Designing an antibody Fv against an opossum galectin

The Fv covers a patch of strands and loops on a galectin from Monodelphis domestica. On one side, strands from the two ends of the target chain present a largely hydrophobic face. Next to it runs a loop bearing adjacent histidines, and beyond that lies a more polar rim. The structures and all effects on binding described here come from a model's predictions and its assessment of the interface, not from measurement.

Target sequence: GQDKVEIHHMDLKQGMTLKLKGKINDDANGFVINLGQSPGNLDLHFNPRFGEKTIVCNSQNGGRWEQEHRDDHVCFSPGTEIKLTVTLEEDEFQVKLPDGHQVKFPNRRKCSHLPYCCVEGGISLTSFKLD

Starting Fv: VH: EVQLVQSGAEVKKPGASVKVSCKASGYTFTKYFIYWVRQAPGQGLEWIGEINIKVDVRNFNEKFKSRATLTVDTSTSTAYLELSSLRSEDTAVYYCARIPPEQYWGQGTLVTVSS VL: DIQMTQSPSSLSASVGDRVTITCKASQNIFFFLAWFQQKPGKAPKGLIYSADNLKSGVPSRFSGSGSGTDFTLTISSLQPEDFATYYCQQYFSESLTFGQGTKVEIK

Here is the predicted structure of the unmutated complex.
């Protein structure tokens, strides 16, 4: 399938939940989900890295990366379909992993509305829902 | 209540420019895109371009890219479309809109280009 | 650009009829599809967003369905005020594109 899906008019608002399903490629070493205002202006970069056994989160402002946060709870298996749930709150993003663990990342710009989503790397998006 | 109120009708000659305003109220102006769409007499809708006000980023329909300018004044919550080098086929009703998810449209501005 | 093709281009129906209008996208747009109504000389009026969400204040006789490439607008029981042109519109990509419209006329 396509290795990169860009959504430019996502309407993820504060208090909403974004539910993503994707199939992790058999040979994947990680994947990326980006949420923000535009490609160079990311409020959440969510990057599980299988080789490093960590999830790296960051934000990007005008193309410049900011301070990384890391969470070592990696519960992803290559070759499987997974579900991720992202909730946007005033002070933070909450990413619920397939096993129920939550990864939290600060909402640095205090955004209440996100138009941009990009899913890429070793995952193929199969379902995209907002509620 | 979300409202988009546009400037009045314009009559222009070929080669001139027109600047249409769109004043937004009832929501936080910088949190949403403003879209510009036109509709020629008896025709469907044609997207011109958009502005992401929060990050000051613009995207255009390639057809209009060289002739359209999108600006905003955040102090007055007003968006502007300027279309240059007008031709008779630019005669249309021009709309501003806040889309998505719920659609809010301005009342439209008739621009007539006549020789 | 993503092409949006509506069917039919026009139809005639009576008050009370069930009306179905389809919209096909040239590529997967997931649920990023809106429907709106336009009467002659009036600005468009939103009906459905995100493929199947009814805009506040829109009568429940309107419904949307579909995802991916195939979408449907249904009016369960046509009313006199529903005679208008209906458009689908995708907002998945950077550029917005519209269907050509479906004119619903009184029979």

Binder residues carry H: for the heavy chain or L: for the light chain, and target residues have no prefix. Numbering is sequential along each chain and follows no antibody scheme.

At the start, L:F30, L:F31, L:F32 and L:F92 cover the hydrophobic face, which includes V5, I7, L125 and F128. Both chains meet at target H9, which hydrogen bonds with H:Y35, H:E50 and the backbone of CDR-L3. CDR-H2 lies over Q37, CDR-H1 reaches S112 and H113, and CDR-H3 sits against H9 and D11.

1. With L:S93T, the Fv is expected to be a much weaker binder than the starting design. The serine, in CDR-L3, hydrogen bonds to H9 through its backbone, whereas the threonine variant cannot be placed reliably on the target. A branch so near the main chain may disturb the loop, though there is no trustworthy structure to confirm this.

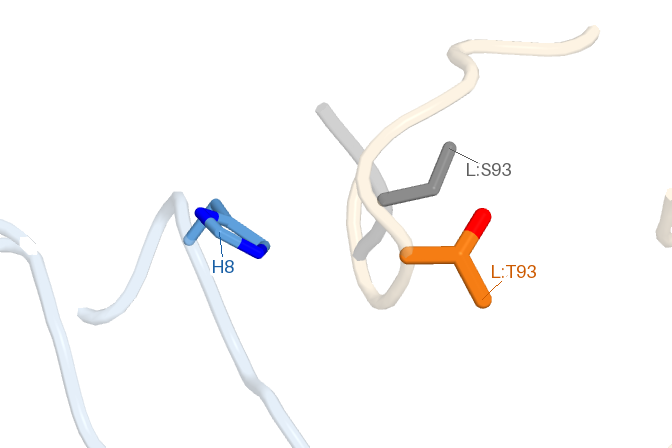
L:S93T near target H8, with the old side chain in gray, the new one in orange and the target in blue. The close-ups each come from a single predicted structure, whose polar contacts are dashed; only those that persist from model to model count as bonds in the text.

2. H:K54R makes the modelled interaction much weaker. The CDR-H2 lysine rests against Q37, and with arginine the model finds no convincing arrangement of the complex. The charge is unchanged, so the bulk or shape of the guanidinium group is the likelier problem.

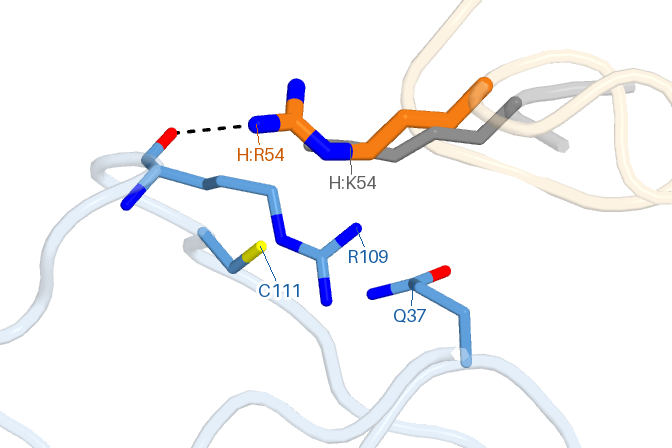
H:K54R with target Q37, R109 and C111.

3. H:K54V makes the Fv more likely to bind, by the model. Valine lies against Q37 just as lysine does, which suggests that a compact, neutral side chain supplies this contact without the cost of ordering a long, charged one. This becomes the best design so far, and the mutation is carried forward.

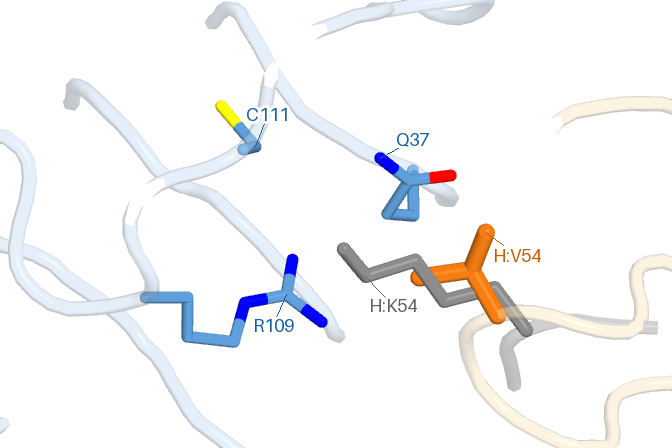
H:K54V with target Q37, R109 and C111.

4. H:N52R/L:S93Y/L:E94G is expected to be a far weaker binder than the best design so far. Beforehand, H:N52 hydrogen bonds to Q37, including its backbone, while L:S93 bonds to H9 and L:E94 leans on H8. Afterwards the complex is too uncertain to read. Larger side chains could crowd these sites and glycine could loosen CDR-L3, but the trial cannot separate those effects.

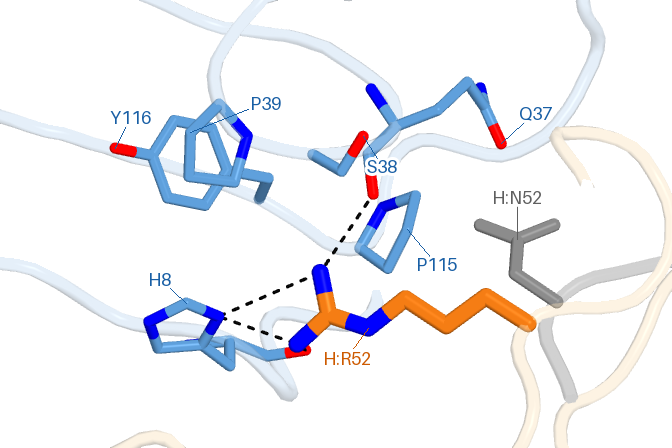
H:N52R amid target residues including Q37, S38, P39 and P115.

5. For H:K31D/H:V54K/L:Y91H, the modelled interaction gets weaker. In CDR-H1, H:K31 hydrogen bonds to S112 and, through its backbone, to H113, but aspartate only grazes them. The restored lysine hardly reaches Q37, and L:F30 slips off V5. Histidine at L:91 preserves the tyrosine's contacts with H9. A looser hold on the rim is a plausible cause, although no single mutation can be blamed.

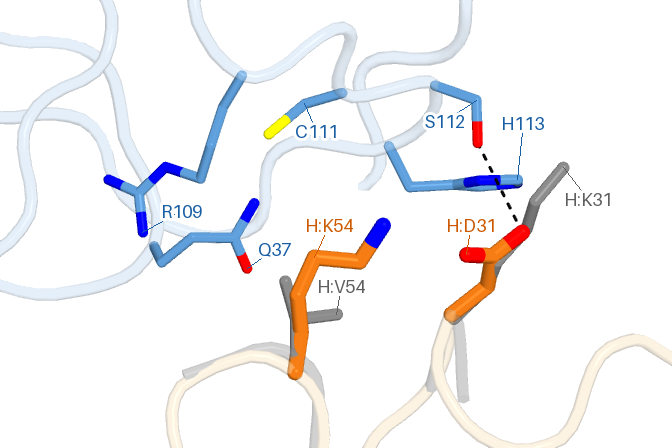
H:K31D and H:V54K with target Q37, R109, C111, S112 and H113.

6. H:Y32D/L:F31S/L:S93M is less likely to bind, by the model. The aromatic rings of H:Y32 and L:F31 lie against H113 and F128 respectively, and their small polar replacements make only glancing contact. Methionine at L:93 retains the backbone bond to H9. Elsewhere, H:Y35 and H:P100 leave H9 as L:L96 meets it. New salt bridges join H:E102 to K13 and L:D52 to K129, but they apparently do not make up for the lost packing.

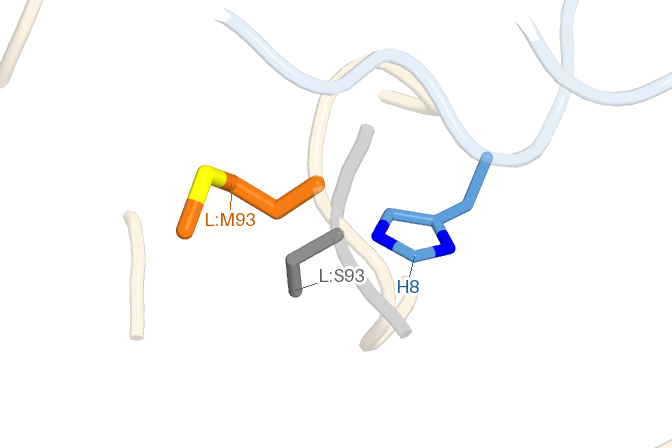
L:S93M beside target H8.

7. H:F33L/H:V57L/L:Y91F weakens the modelled interaction greatly. Leucine at H:33 keeps the phenylalanine's contact with P115 but not with H9, while H:57 stays at the fringe near S38 and N41. Phenylalanine at L:91 still touches H9 but loses the backbone hydrogen bond. H:P100 also leaves H9, and the backbone bonds linking H:K31 to H113 and H:N52 to Q37 disappear. Such scattered losses suggest that the whole Fv sits differently.

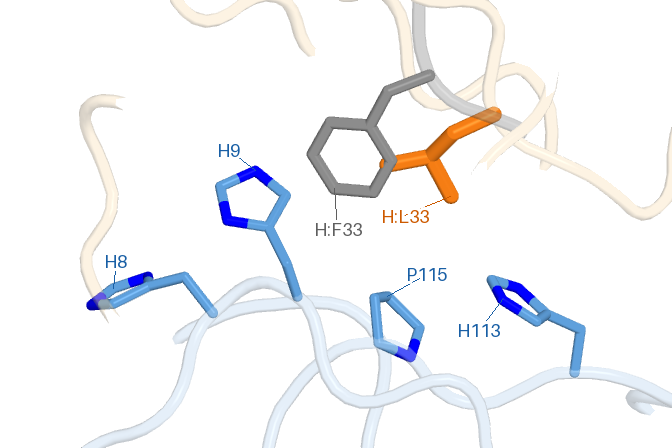
H:F33L with target H8, H9, H113 and P115.

8. H:F33L/L:F30R/L:E94Q is much less likely to bind, by the model. Leucine again reaches only P115. L:F30 normally covers V5, L125 and F128, whereas arginine merely brushes V5, as might be expected of a charged group on a greasy surface. Glutamine at L:94 stays against H8 and adds a backbone bond to H9, but L:Y91, L:F92 and H:K31 lose their backbone bonds to the target. H:R98 also comes near the similarly charged K13. Any of these changes could contribute.

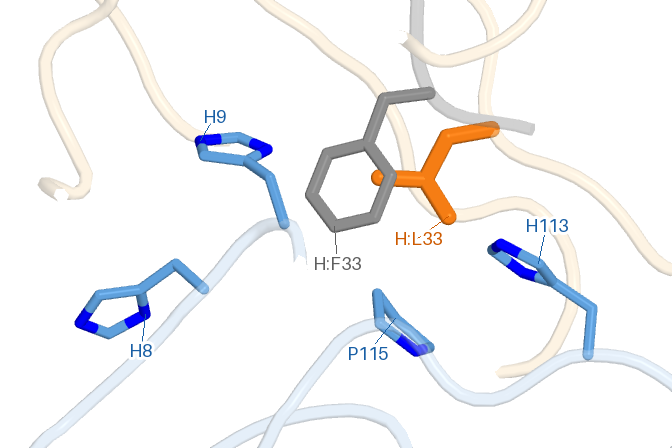
H:F33L shown against target H8, H9, H113 and P115.

9. H:V57A/H:P100V/H:P101Q is expected to be a weaker binder. Alanine gives up a marginal contact with S38 and N41. In CDR-H3, the new valine touches D11 as well as H9, and glutamine takes over the proline's contact with D11. However, H9 loses the ring of H:F33 and its hydrogen bonds with H:E50 and L:Y91, while gaining L:L96. Replacing both prolines may reshape the site around this histidine.

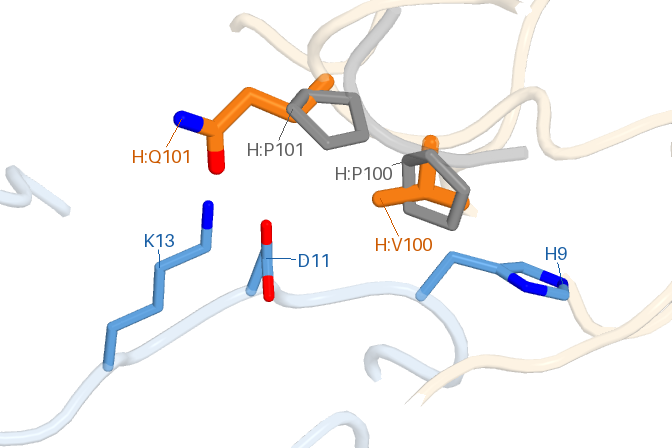
H:P100V and H:P101Q with target H9, D11 and K13.

10. With L:E94A, the modelled interaction gets stronger. Alanine sits against H8 as glutamate does, so the contacts alone do not explain the gain. One possibility is that the carboxylate pays to shed water at the interface without finding a salt bridge in return. The mutation joins H:K54V in the best design so far.

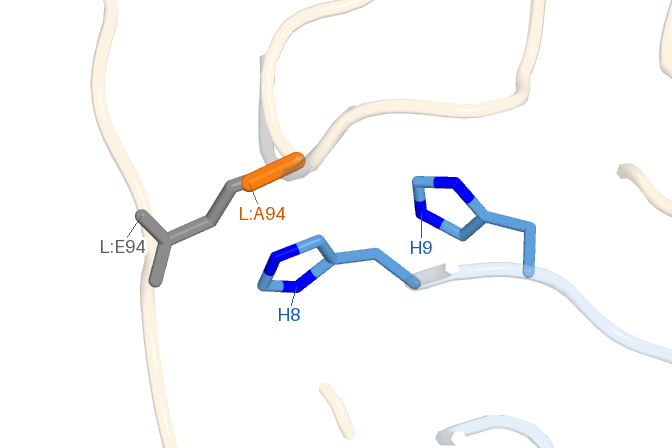
L:E94A beside target H8 and H9.

11. H:F33H leaves the Fv about as likely to bind, by the model. Histidine keeps the contact with P115 and gives up the one with H9, so that particular contact with H9 seems dispensable. A flat ring against the proline may be enough. With no clear gain, phenylalanine stays.

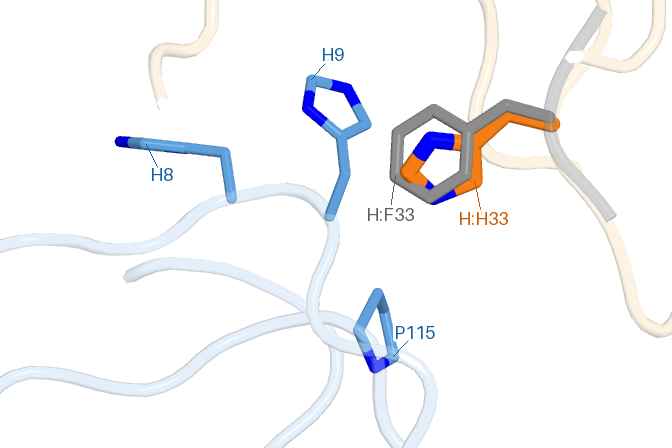
H:F33H with target H8, H9 and P115.

12. L:A94P is expected to give a far weaker binder. Alanine rests on H8, but the proline variant has no dependable placement on the target. Proline removes the amide hydrogen and restricts the main chain, which probably suits poorly a loop that holds H8 and H9 through its backbone.

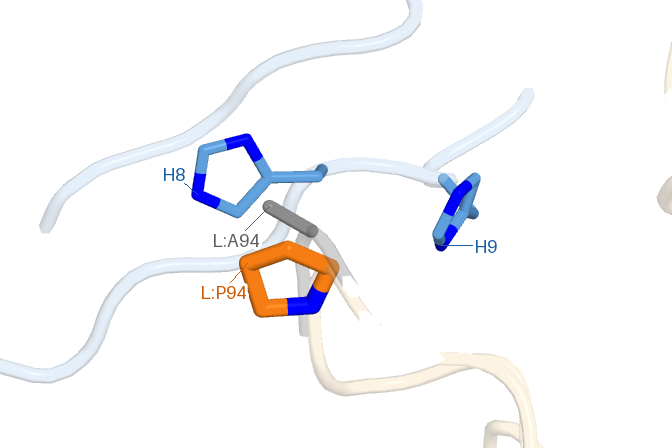
L:A94P beside target H8 and H9.

13. H:P101G/H:Q103F/L:F30Y is more likely to bind, by the model. Glycine gives up most of the proline's contact with D11, and neither residue at H:103 touches the target consistently. Tyrosine at L:30 covers V5, L125 and F128 as phenylalanine does. The new contacts arise elsewhere: H:I99 meets H9, H:P100 reaches M10 and H:K31 settles against H113, although H:Y35 lets go of H9. CDR-H3 may be fitting the target loop more closely, but the gain belongs to the set as a whole, and all three mutations are kept.

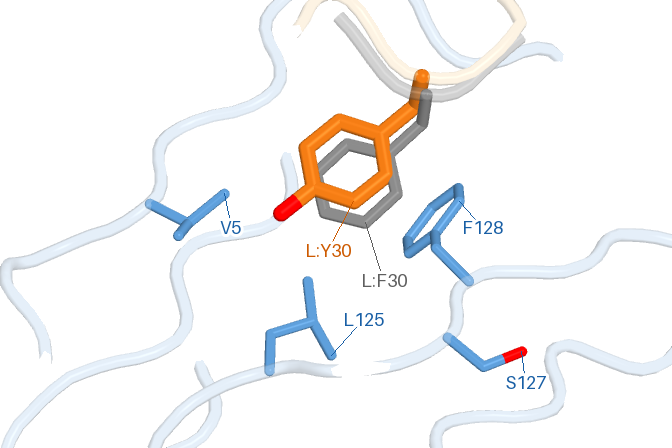
L:F30Y with target V5, L125, S127 and F128.

14. H:P100R makes the modelled interaction much weaker. Proline fits against H9, M10 and D11. Arginine leaves H9 and M10, forming a salt bridge with D11 and a hydrogen bond with H113 while bringing its charge close to K13. Across the interface, L:Y30 loses F128, L:F31 loses L130 and L:F32 loses H9. Repulsion and disturbed packing seem to outweigh the new polar bonds.

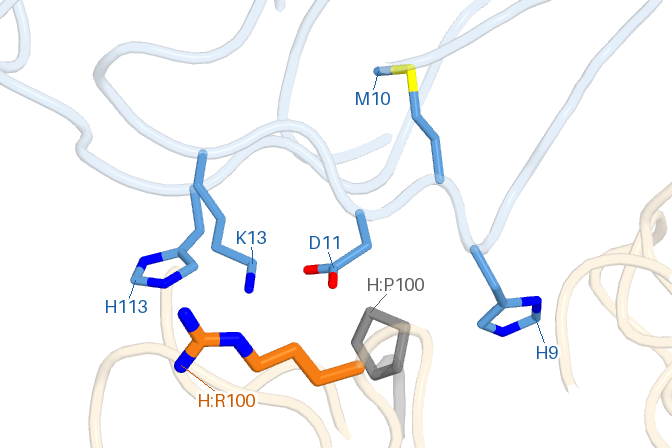
H:P100R with target H9, M10, D11, K13 and H113.

The best design overall is that of trial 13, which carries H:K54V/H:P101G/H:Q103F/L:F30Y/L:E94A. It is expected to be a much stronger binder than the starting Fv, and its interface is predicted with confidence.

Final Fv: VH: EVQLVQSGAEVKKPGASVKVSCKASGYTFTKYFIYWVRQAPGQGLEWIGEINIVVDVRNFNEKFKSRATLTVDTSTSTAYLELSSLRSEDTAVYYCARIPGEFYWGQGTLVTVSS VL: DIQMTQSPSSLSASVGDRVTITCKASQNIYFFLAWFQQKPGKAPKGLIYSADNLKSGVPSRFSGSGSGTDFTLTISSLQPEDFATYYCQQYFSASLTFGQGTKVEIK

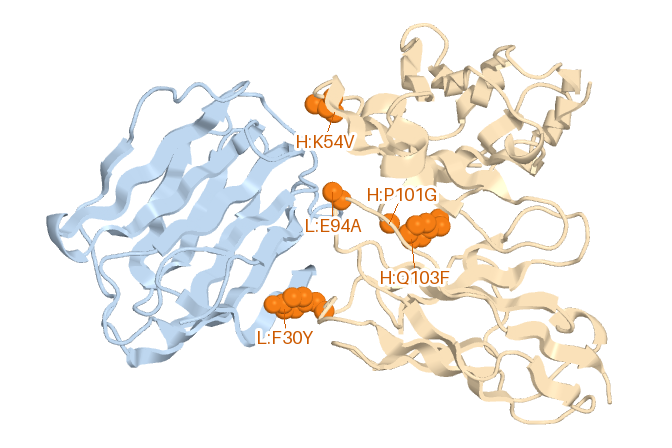
The final complex, with the target in pale blue, the binder in pale orange and side chains that differ from the start as orange spheres.

The predictions favor a binder that surrounds target H9 and covers the neighboring hydrophobic strands with aromatic rings. L:Y30, L:F31, L:F32 and L:F92 provide that cover. H:E50 and the CDR-L3 backbone from L:91 to L:93 supply hydrogen bonds to the histidine loop, with nonpolar support from H:I99, H:P100 and L:L96. At the rim, the favored design keeps H:K31 against H113, H:N52 bonded to Q37 and a ring at H:33 against P115, where phenylalanine and histidine do about equally well. The clearest individual gains come from compact, neutral side chains: valine at H:54 against Q37 and alanine at L:94 against H8.

The predictions argue against arginine at H:54 or H:100, threonine at L:93 and proline at L:94. Small polar or charged replacements for the CDR-L1 aromatics also look unfavorable, though they appear only alongside other mutations. Where new salt bridges come at the expense of existing packing, the modelled interaction is weaker.